The target is a prevent-host-death protein from Bacteroidota, or possibly one domain of it. Its site runs along a long helix, through a loop and onto a short helix near the C-terminus, mixing hydrophobic side chains with charged ones.

Target sequence: MNFPKANYVVDKQGQKLFVQLSVSEWETFLKEVKQLKAEIELKRQLKDAFKEVGQIQRGEKKATTLKDFLNEI

Starting binder sequence: SPAKKAIKIFIQFAKIVLLAIEEGVDEEVIAKVVKEDGEEVLKALEKAIEVLKDKDPEQAKLLEKLAKKLKELIKNEKVSEKFYEFFKSLLD

This is the structural model for those sequences.
């Protein structure tokens, strides 16, 4: 998704110092960042789970039933 | 965090089912495990969603998506093919 052009506060040399967004635009951006971070973390955990299944098949890790797992957490 | 706990339970469920499929467990046994263990996972997801919907609605929305997908998975009798599709859809 393309980032909308933001208003910039610049110095006399044209160096961008600050960006201005409406409160609505800021809150929408934060909501989107939060969603993306949650999705990235879930995907990372799923990839780790796939690797772990391979380790269990090779005898490098012990499998745990859901019942035992629930008792441990 | 309630979201972390629910996701850990979901991940453990996914590992159990993946291992059963990879070991060549019979389809009827896999479907029974998915139904029984999947219903426990749904309980955990729905409990976390209730706690989070006012506090962290973005996490609640993620858990709601997982719960919806899991509900559809549990209704199926040919689970091993559907489970790979389900799992891959979460990675994309």
């Amino acid at each position: 998704m393309n980032f909308p052009k933001a208003n910039y506060v610049v110095d006399k040399q044209g160096q961008k110092l600050f960006v201005q967004l409406s409160v609505s635009e800021w809150e929408t951006f934060l909501k989107e960042v939060k969603q993306l971070k949650a999705e990235i973390e879930l995907k990372r955990q799923l990839k780790d789970a796939f690797k772990e299944v391979g380790q269990i098949q090779r005898g490098e890790k012990k499998a745990t039933t859901l019942k035992d797992f629930l008792n441990e957490i | 965090s309630p979201a972390k706990k629910a996701i850990k339970i979901f991940i453990q469920f996914a590992k159990i089912v993946l291992l059963a499929i990879e070991e060549g467990v019979d389809e009827e046994v896999i479907a029974k495990v998915v139904k029984e263990d999947g219903e426990e996972v749904l309980k955990a997801l729905e409990k976390a969603i209730e706690v989070l919907k006012d506090k962290d609605p973005e996490q609640a929305k993620l858990l709601e998506k997982l719960a919806k997908k899991l509900k559809e998975l549990i209704k199926n009798e040919k689970v091993s093919e559907k489970f790979y599709e389900f799992f891959k859809s979460l990675l994309d």

The binder is a 92-residue minibinder with four helices. Its first helix covers much of the site, from target Gln45 to Ile73, while the others reach target residues such as Leu42, Leu46 and Leu66. Every structure here is modelled, and every verdict on binding comes from computation, not measurement. Each variant is made from, and compared with, the incumbent, the best design so far. Changes always refer to binder residues.

## Variant 1: positions 7, 12 and 58

The changes are Ile7→Trp and Gln12→Glu in helix 1, and Glu58→Asp in helix 3. Ile7 grazes target Leu42 and Gln45. Gln12 hydrogen-bonds to the backbone of target Thr64 and lies against Leu66 and Phe69, while Glu58 meets target Lys31 and Lys34.

For this variant, the predicted affinity declines sharply, and the incumbent stays. No reliable complex emerges. Tryptophan adds bulk and glutamate lacks glutamine's hydrogen-bond donor, but no single change can be blamed.

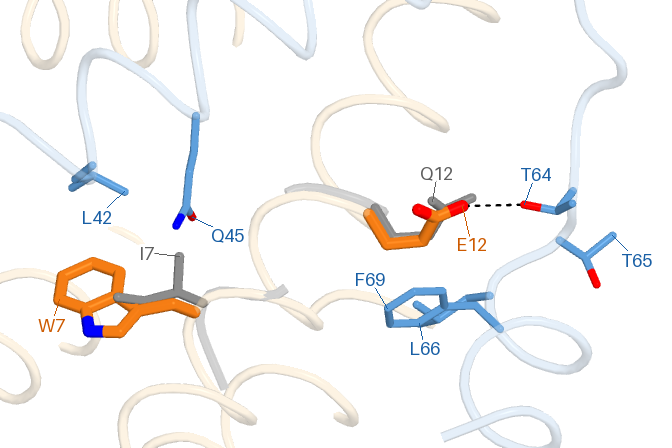
Gln12→Glu and Ile7→Trp near target Leu42, Gln45, Thr64 and Phe69, with old side chains gray, new ones orange and target residues blue. Only one of the repeated predictions is pictured each time, with dashes for its possible hydrogen bonds; the description keeps to bonds found in a majority of the models.

## Variant 2: position 14

Ala14→Val alters a helix 1 residue that has no consistent contact with the target.

After Ala14→Val, the predicted affinity is much higher, and this variant becomes the incumbent. Valine just reaches target Leu46. Its extra methyl groups may fill a hydrophobic gap or steady the binder's own packing, though so light a contact hardly explains the whole gain.

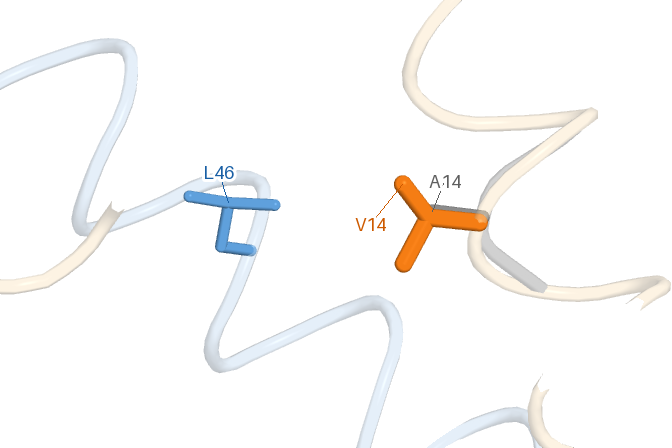
Ala14→Val beside target Leu46.

## Variant 3: positions 12, 15 and 19

Gln12→Thr, Lys15→Tyr and Leu19→Lys all fall in helix 1. Gln12 bonds to the backbone of target Thr64. Lys15 lies across target Ala49 and Val53 and forms a salt bridge with Glu52, and Leu19 rests on target Val53 and Ile56.

Note on this trio: predicted binding goes down steeply, so it is dropped. The binder finds no dependable placement. Shortening a hydrogen-bonding residue, removing a salt bridge and putting charge on a hydrophobic patch could each contribute.

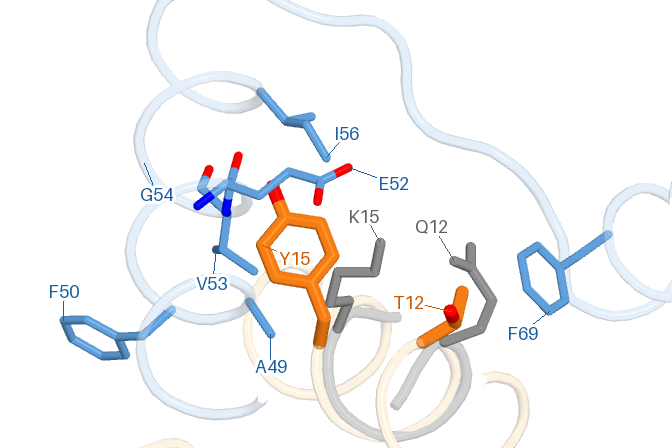
Gln12→Thr and Lys15→Tyr, laid onto the earlier design's pose, near target Ala49, Glu52, Val53 and Phe69.

## Variant 4: positions 12, 87 and 90

Gln12→Met replaces the partner of target Thr64, alongside Phe87→Ile and Leu90→Met in helix 4. Phe87 touches target Leu46 and Phe50, and Leu90 also touches Leu46.

Together the changes likely disfavor complex formation, and the incumbent stands. Met12 fits against target Thr64, Leu66 and Phe69 but cannot make the hydrogen bond. Ile87 keeps only target Phe50, and Met90 merely brushes Lys43 and Leu46. Either the missing bond or the looser cover on Leu46 may be responsible.

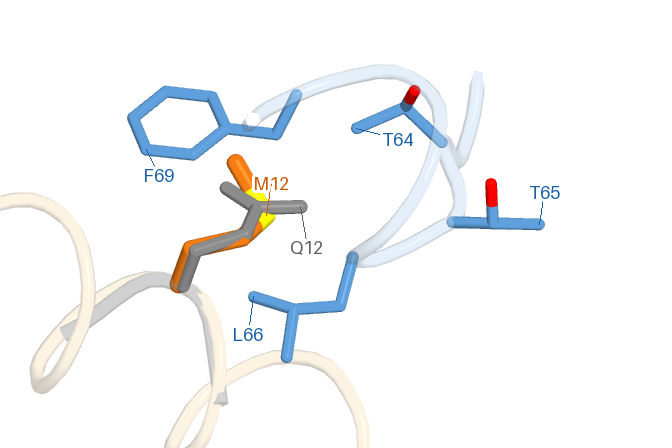
Gln12→Met among target Thr64, Thr65, Leu66 and Phe69.

## Variant 5: position 22

Glu22→Ile changes a helix 1 residue that skims target Phe50, Val53 and Gln57.

For the Glu22→Ile variant, the predicted affinity holds steady, so the incumbent remains. Ile22 settles against target Gln57, while binder Phe87 loses touch with target Leu46. The gain and loss may cancel.

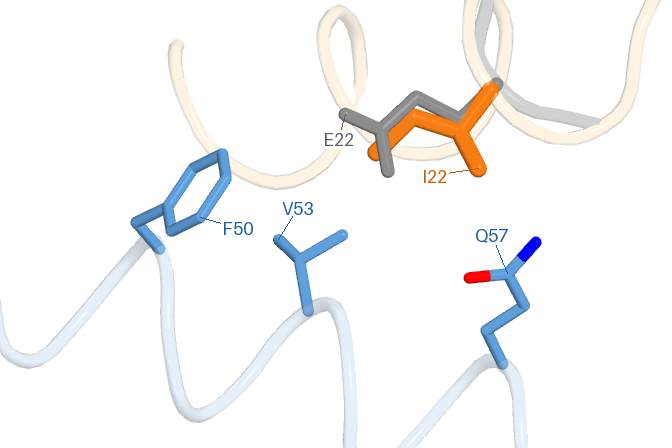
Glu22→Ile near target Phe50, Val53 and Gln57.

## Variant 6: position 37

Asp37→Glu lengthens a helix 2 side chain that sits against target Leu66.

After Asp37→Glu, the predicted affinity is far lower, and the change is discarded. Glutamate has the same charge and still touches that leucine, so the contacts do not explain the drop. There may be no room for a longer side chain.

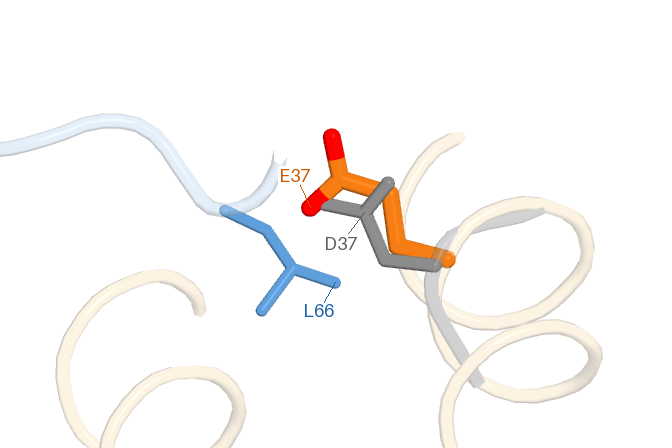
Asp37→Glu beside target Leu66.

## Variant 7: position 11

Ile11→Val trims a helix 1 residue that contacts target Gln45 and Leu46.

Note on Ile11→Val: predicted binding stays put, and isoleucine is retained. Valine keeps target Gln45 but no longer reaches Leu46. That contact seems dispensable, perhaps because helix 4 also covers Leu46.

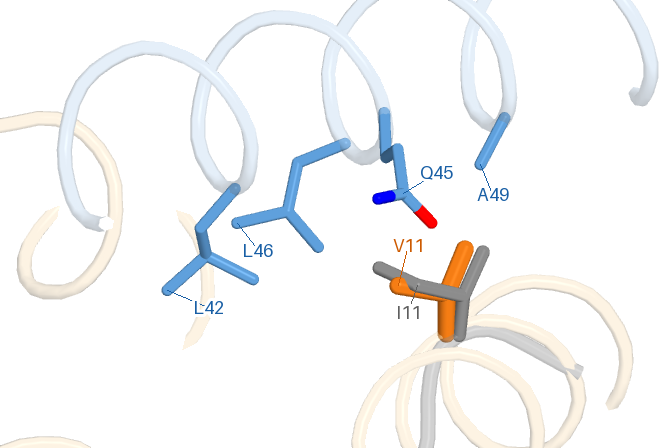
Ile11→Val near target Leu42, Gln45, Leu46 and Ala49.

## Variant 8: position 9

Ile9→Lys puts a charge in helix 1 where isoleucine meets target Leu70 and Ile73.

Ile9→Lys likely disfavors complex formation and is not kept. Lysine makes no lasting contact, and the interface shifts. Binder Lys5 and Lys8 lose target Ile73 and Phe69, and Gln12 loses its hydrogen bond. Binder Ile16 and Leu19 pick up target Phe69 and Leu70, and binder Glu23 pairs with target Lys67, evidently without compensating. Isoleucine probably helps hold the target's short helix in place.

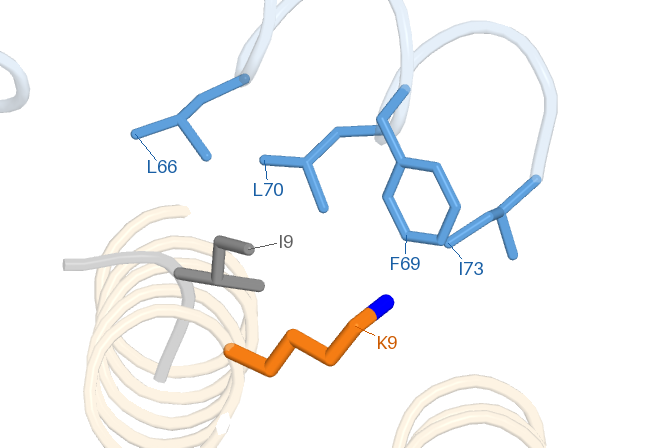
Ile9→Lys near target Leu66, Phe69, Leu70 and Ile73.

## Variant 9: position 37

Asp37→Tyr places an aromatic ring where aspartate touches target Leu66.

For the Asp37→Tyr variant, the predicted affinity declines steeply, and aspartate stays. Tyrosine reaches target Leu66, Phe69 and Leu70, and binder Ile9 gains Phe69, while binder Lys5 loses target Ile73. More contact need not mean a better fit. Both glutamate and tyrosine exceed aspartate in size, which suggests a tight space.

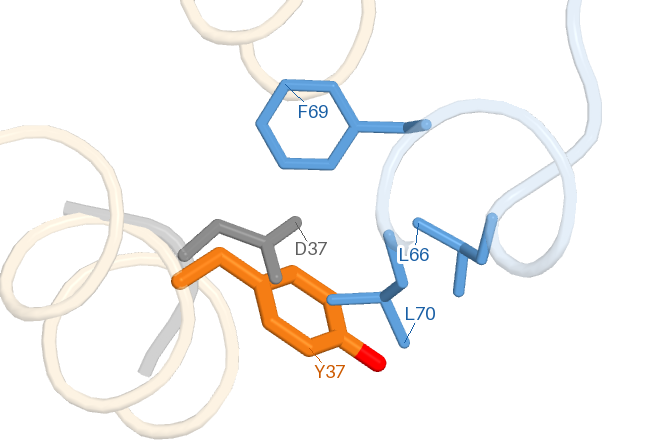
Asp37→Tyr near target Leu66, Phe69 and Leu70.

## Variant 10: position 12

Gln12→Ala removes the amide that bonds to target Thr64, along with most of the chain that touches Leu66 and Phe69.

After Gln12→Ala, the predicted affinity is much lower, and the incumbent holds. Alanine retains only target Phe69, and a new salt bridge from binder Lys65 to target Glu39 does not rescue it. This lone change shows that Gln12 matters in the model, probably for both its hydrogen bond and its packing.

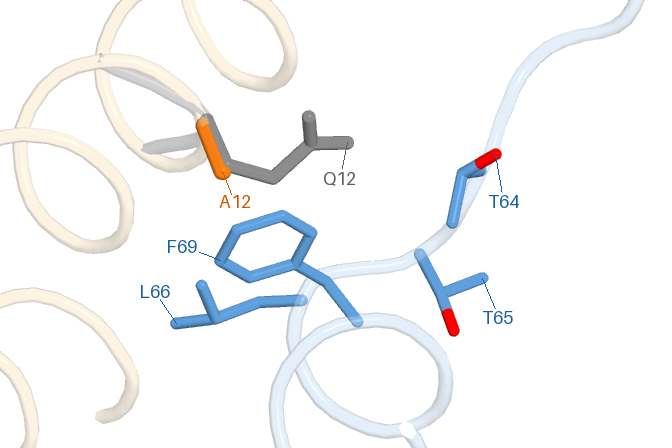
Gln12→Ala among target Thr64, Thr65, Leu66 and Phe69.

## Variant 11: position 15

Lys15→Arg keeps the positive charge of a residue that pairs with target Glu52 and crosses Ala49 and Val53.

Note on Lys15→Arg: predicted binding goes down, so lysine stays. Arginine preserves the salt bridge but trades target Ala49 and Val53 for Ile56, while binder Glu22 moves against Val53. The arginine also approaches target Lys61, and that repulsion, with the altered packing, may explain the loss.

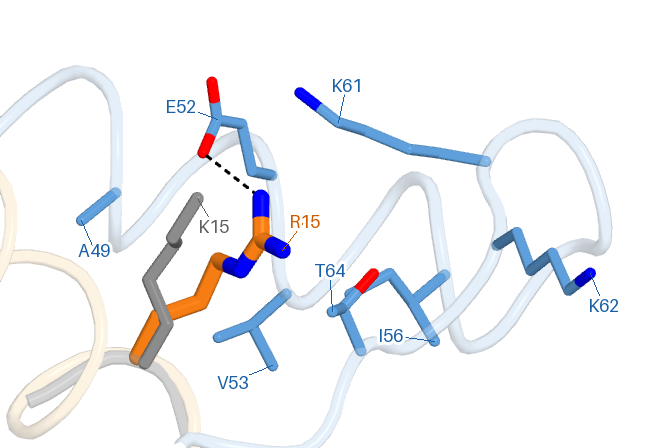
Lys15→Arg near target Ala49, Glu52, Val53, Ile56 and Lys61.

## Variant 12: positions 18, 22 and 80

The changes are Leu18→Tyr and Glu22→Ile in helix 1, and Ser80→Lys in helix 4. Leu18 touches target Val53, Glu22 skims target Phe50, Val53 and Gln57, and Ser80 has no regular partner.

This set likely leaves complex formation unaffected and is not adopted. Tyr18 spans target Phe50 and Val53, Ile22 meets Gln57, and Lys80 stays clear. Binder Lys65 pairs with target Glu39, but binder Phe87 again loses target Leu46, possibly offsetting the gains.

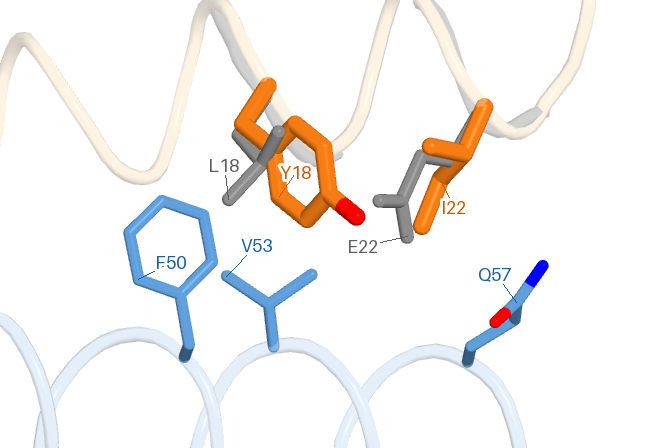
Leu18→Tyr and Glu22→Ile near target Phe50, Val53 and Gln57.

## Variant 13: position 19

Leu19→Ile rearranges a side chain that rests on target Val53 and Ile56.

For the Leu19→Ile variant, the predicted affinity declines, and leucine stays. Isoleucine keeps both partners, and binder Glu58 gains target Gln35, so the contacts offer no explanation. Branching nearer the backbone may fit this patch less well.

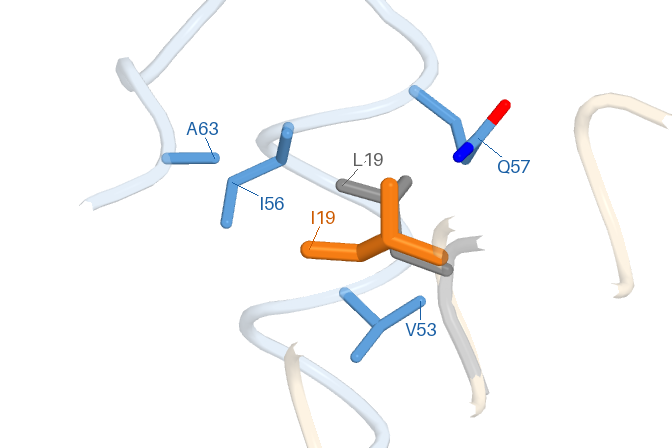
Leu19→Ile near target Val53, Ile56, Gln57 and Ala63.

## Variant 14: position 62

Leu62→Glu introduces an acid in helix 3, where leucine touches target Ala38.

After Leu62→Glu, the predicted affinity is lower, and the incumbent is unchanged. Glutamate hydrogen-bonds to target Gln35 but leaves Ala38 and sits near target Glu39. Repulsion and lost hydrophobic contact probably outweigh the new bond.

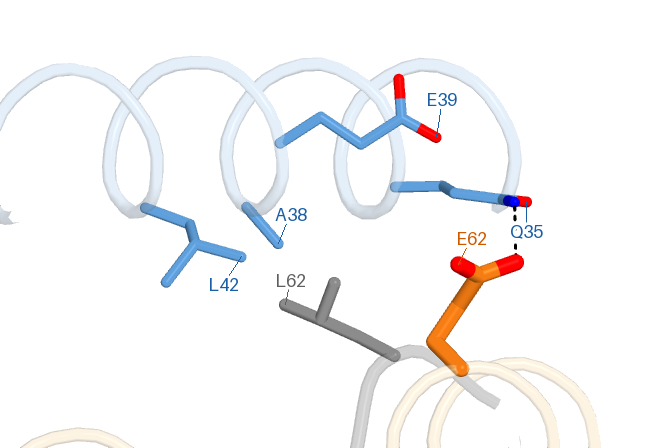
Leu62→Glu near target Gln35, Ala38, Glu39 and Leu42.

## Variant 15: positions 22, 86 and 87

Glu22→Ile is combined with Phe86→Met and Phe87→Ile in helix 4. Glu22 lightly touches target Phe50, Val53 and Gln57, Phe86 has no stable target contact, and Phe87 meets target Leu46 and Phe50.

Note on this combination: predicted binding goes up, and all three changes enter the incumbent. Ile22 lies against target Gln57, Ile87 keeps Phe50, and Met86 makes no steady contact. Glu22→Ile alone is neutral, so the helix 4 changes appear to contribute, perhaps by repacking the binder. Neither is isolated, and the contacts do not settle the cause.

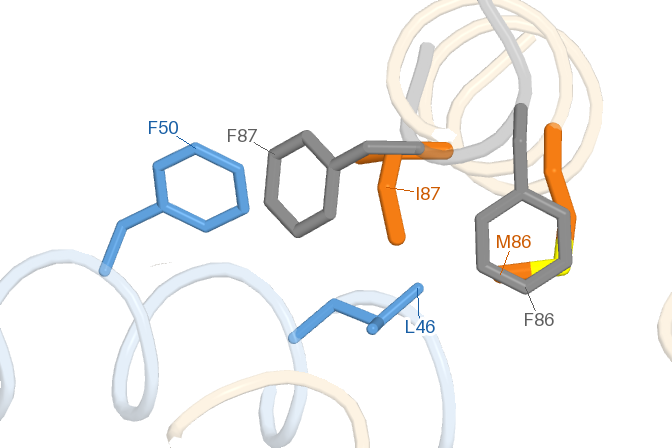
Phe87→Ile and Phe86→Met with target Leu46 and Phe50.

## Variant 16: positions 12, 18 and 91

The changes are Gln12→Leu, Leu18→Ile and, in helix 4, Leu91→Trp. Gln12 bonds to target Thr64, Leu18 now touches target Phe50 and Val53, and Leu91 lies against target Lys43, Leu46 and Lys47.

These changes likely disfavor complex formation strongly and are dropped. The model yields no trustworthy complex. Losing the Gln12 amide would fit earlier results, but branching at 18 or bulk at 91 could also contribute.

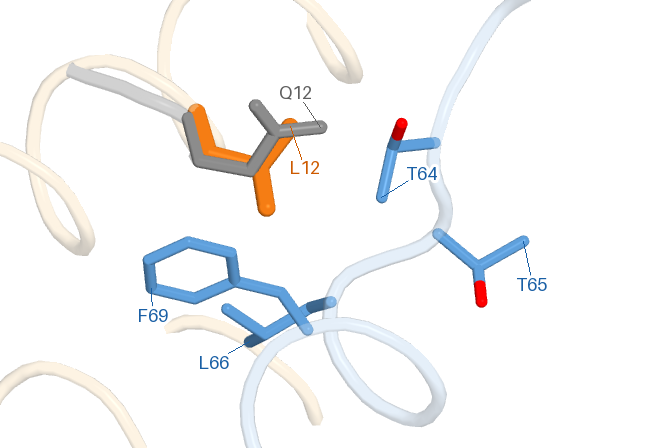
Gln12→Leu among target Thr64, Thr65, Leu66 and Phe69.

## Variant 17: positions 18, 20 and 40

Leu18→Tyr and Ala20→Pro in helix 1 accompany Glu40→Ile in helix 2. Leu18 contacts target Phe50 and Val53, Ala20 has no steady partner, and Glu40 touches target Leu66 and Leu70.

For this variant, the predicted affinity holds steady, and the incumbent remains. Tyr18 keeps both partners, Ile40 keeps only target Leu66, and Pro20 makes no contact, though proline usually strains a helix. Binder Val41 and Phe83 gain target Leu66 and Phe50, while binder Gln12 and Leu19 lose target Leu66 and Ile56, perhaps an even trade.

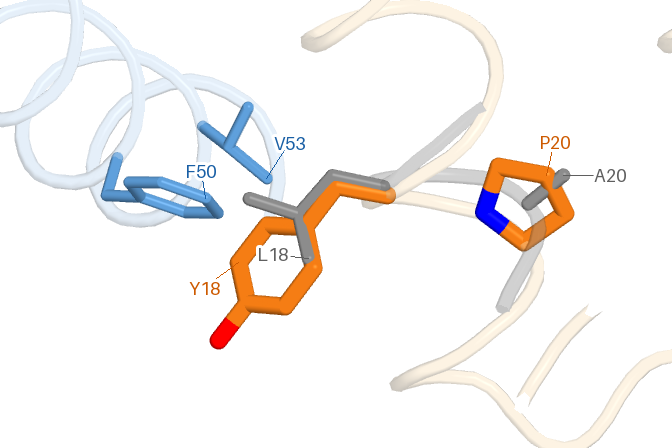
Leu18→Tyr and Ala20→Pro with target Phe50 and Val53.

## Variant 18: positions 2, 40 and 59

Pro2→Glu, Glu40→Ile and Gln59→Asn alter helices 1, 2 and 3. Pro2 has no regular target contact, Glu40 meets target Leu66 and Leu70, and Gln59 grazes target Ala38.

After these changes, the predicted affinity is about the same, and none is kept. Glu2 stays clear, and Asn59 brushes target Lys34 and Ala38. Ile40 gives up target Leu70, while binder Val41 joins it on Leu66. These positions seem peripheral.

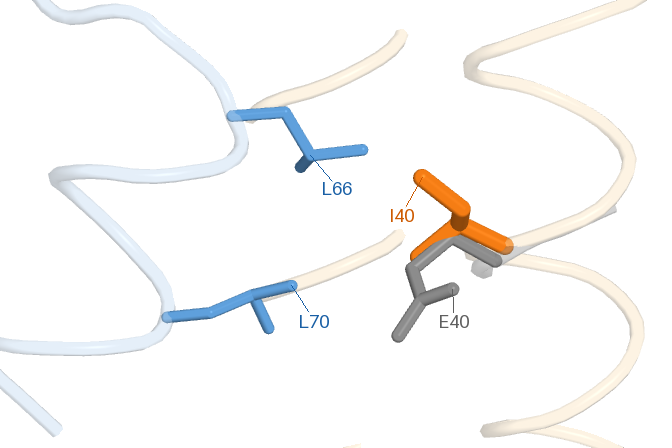
Glu40→Ile near target Leu66 and Leu70.

## Variant 19: position 40

Glu40→Met removes the charge beside target Leu66 and Leu70.

Note on Glu40→Met: predicted binding stays put, as does the incumbent. Methionine touches only target Leu66. As with isoleucine, a hydrophobic side chain brings no evident benefit, perhaps because neither holds on to Leu70.

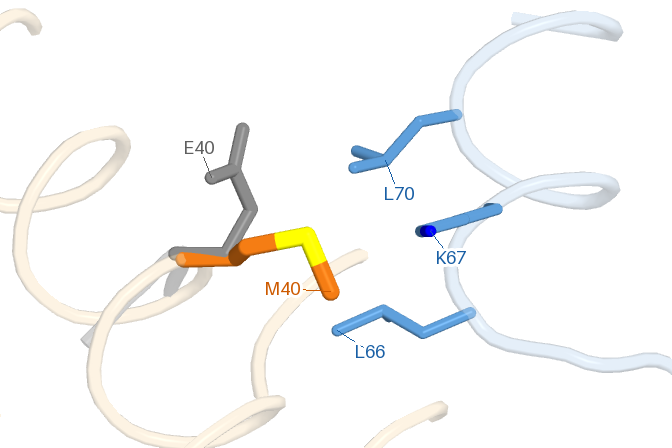
Glu40→Met near target Leu66, Lys67 and Leu70.

## The design and its lessons

The best design overall is variant 15, carrying Ala14→Val, Glu22→Ile, Phe86→Met and Phe87→Ile. Its modelled interface is confident, and its predicted binding is far better than the starting design's.

Final binder sequence: SPAKKAIKIFIQFVKIVLLAIIEGVDEEVIAKVVKEDGEEVLKALEKAIEVLKDKDPEQAKLLEKLAKKLKELIKNEKVSEKFYEMIKSLLD

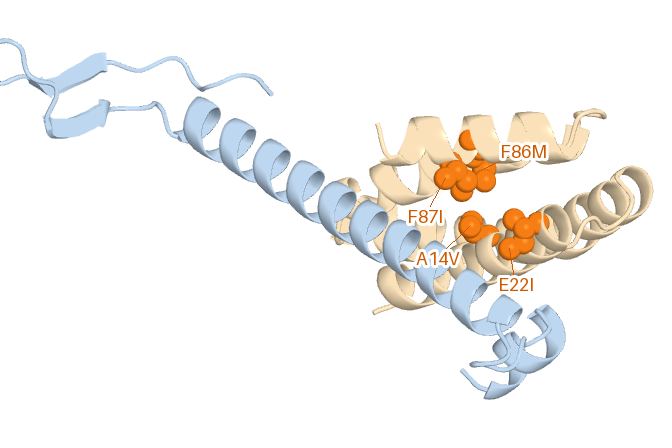
The whole final complex, with the target pale blue, the binder pale orange and side chains that differ from the start as orange spheres.

The predictions favor an interface carried mainly by binder helix 1. They prefer hydrophobic Ile9 against target Leu70 and Ile73, Gln12 bonding to the target's Thr64 backbone, Val14 beside target Leu46, Lys15 paired with target Glu52, and Leu19 on target Val53 and Ile56. Elsewhere they favor the short Asp37 next to target Leu66, hydrophobic Leu62 near target Ala38, and Ile22, Met86 and Ile87 as a set. Binder positions 11, 22 and 40 tolerate the substitutions tried.

The predictions argue against replacing Gln12, enlarging Asp37, putting lysine at binder position 9, or placing like charges near target Glu39 and Lys61. Even conservative swaps lower predicted binding at binder positions 15, 19 and 37, so this target appears to want the exact side-chain shape as well as suitable chemistry.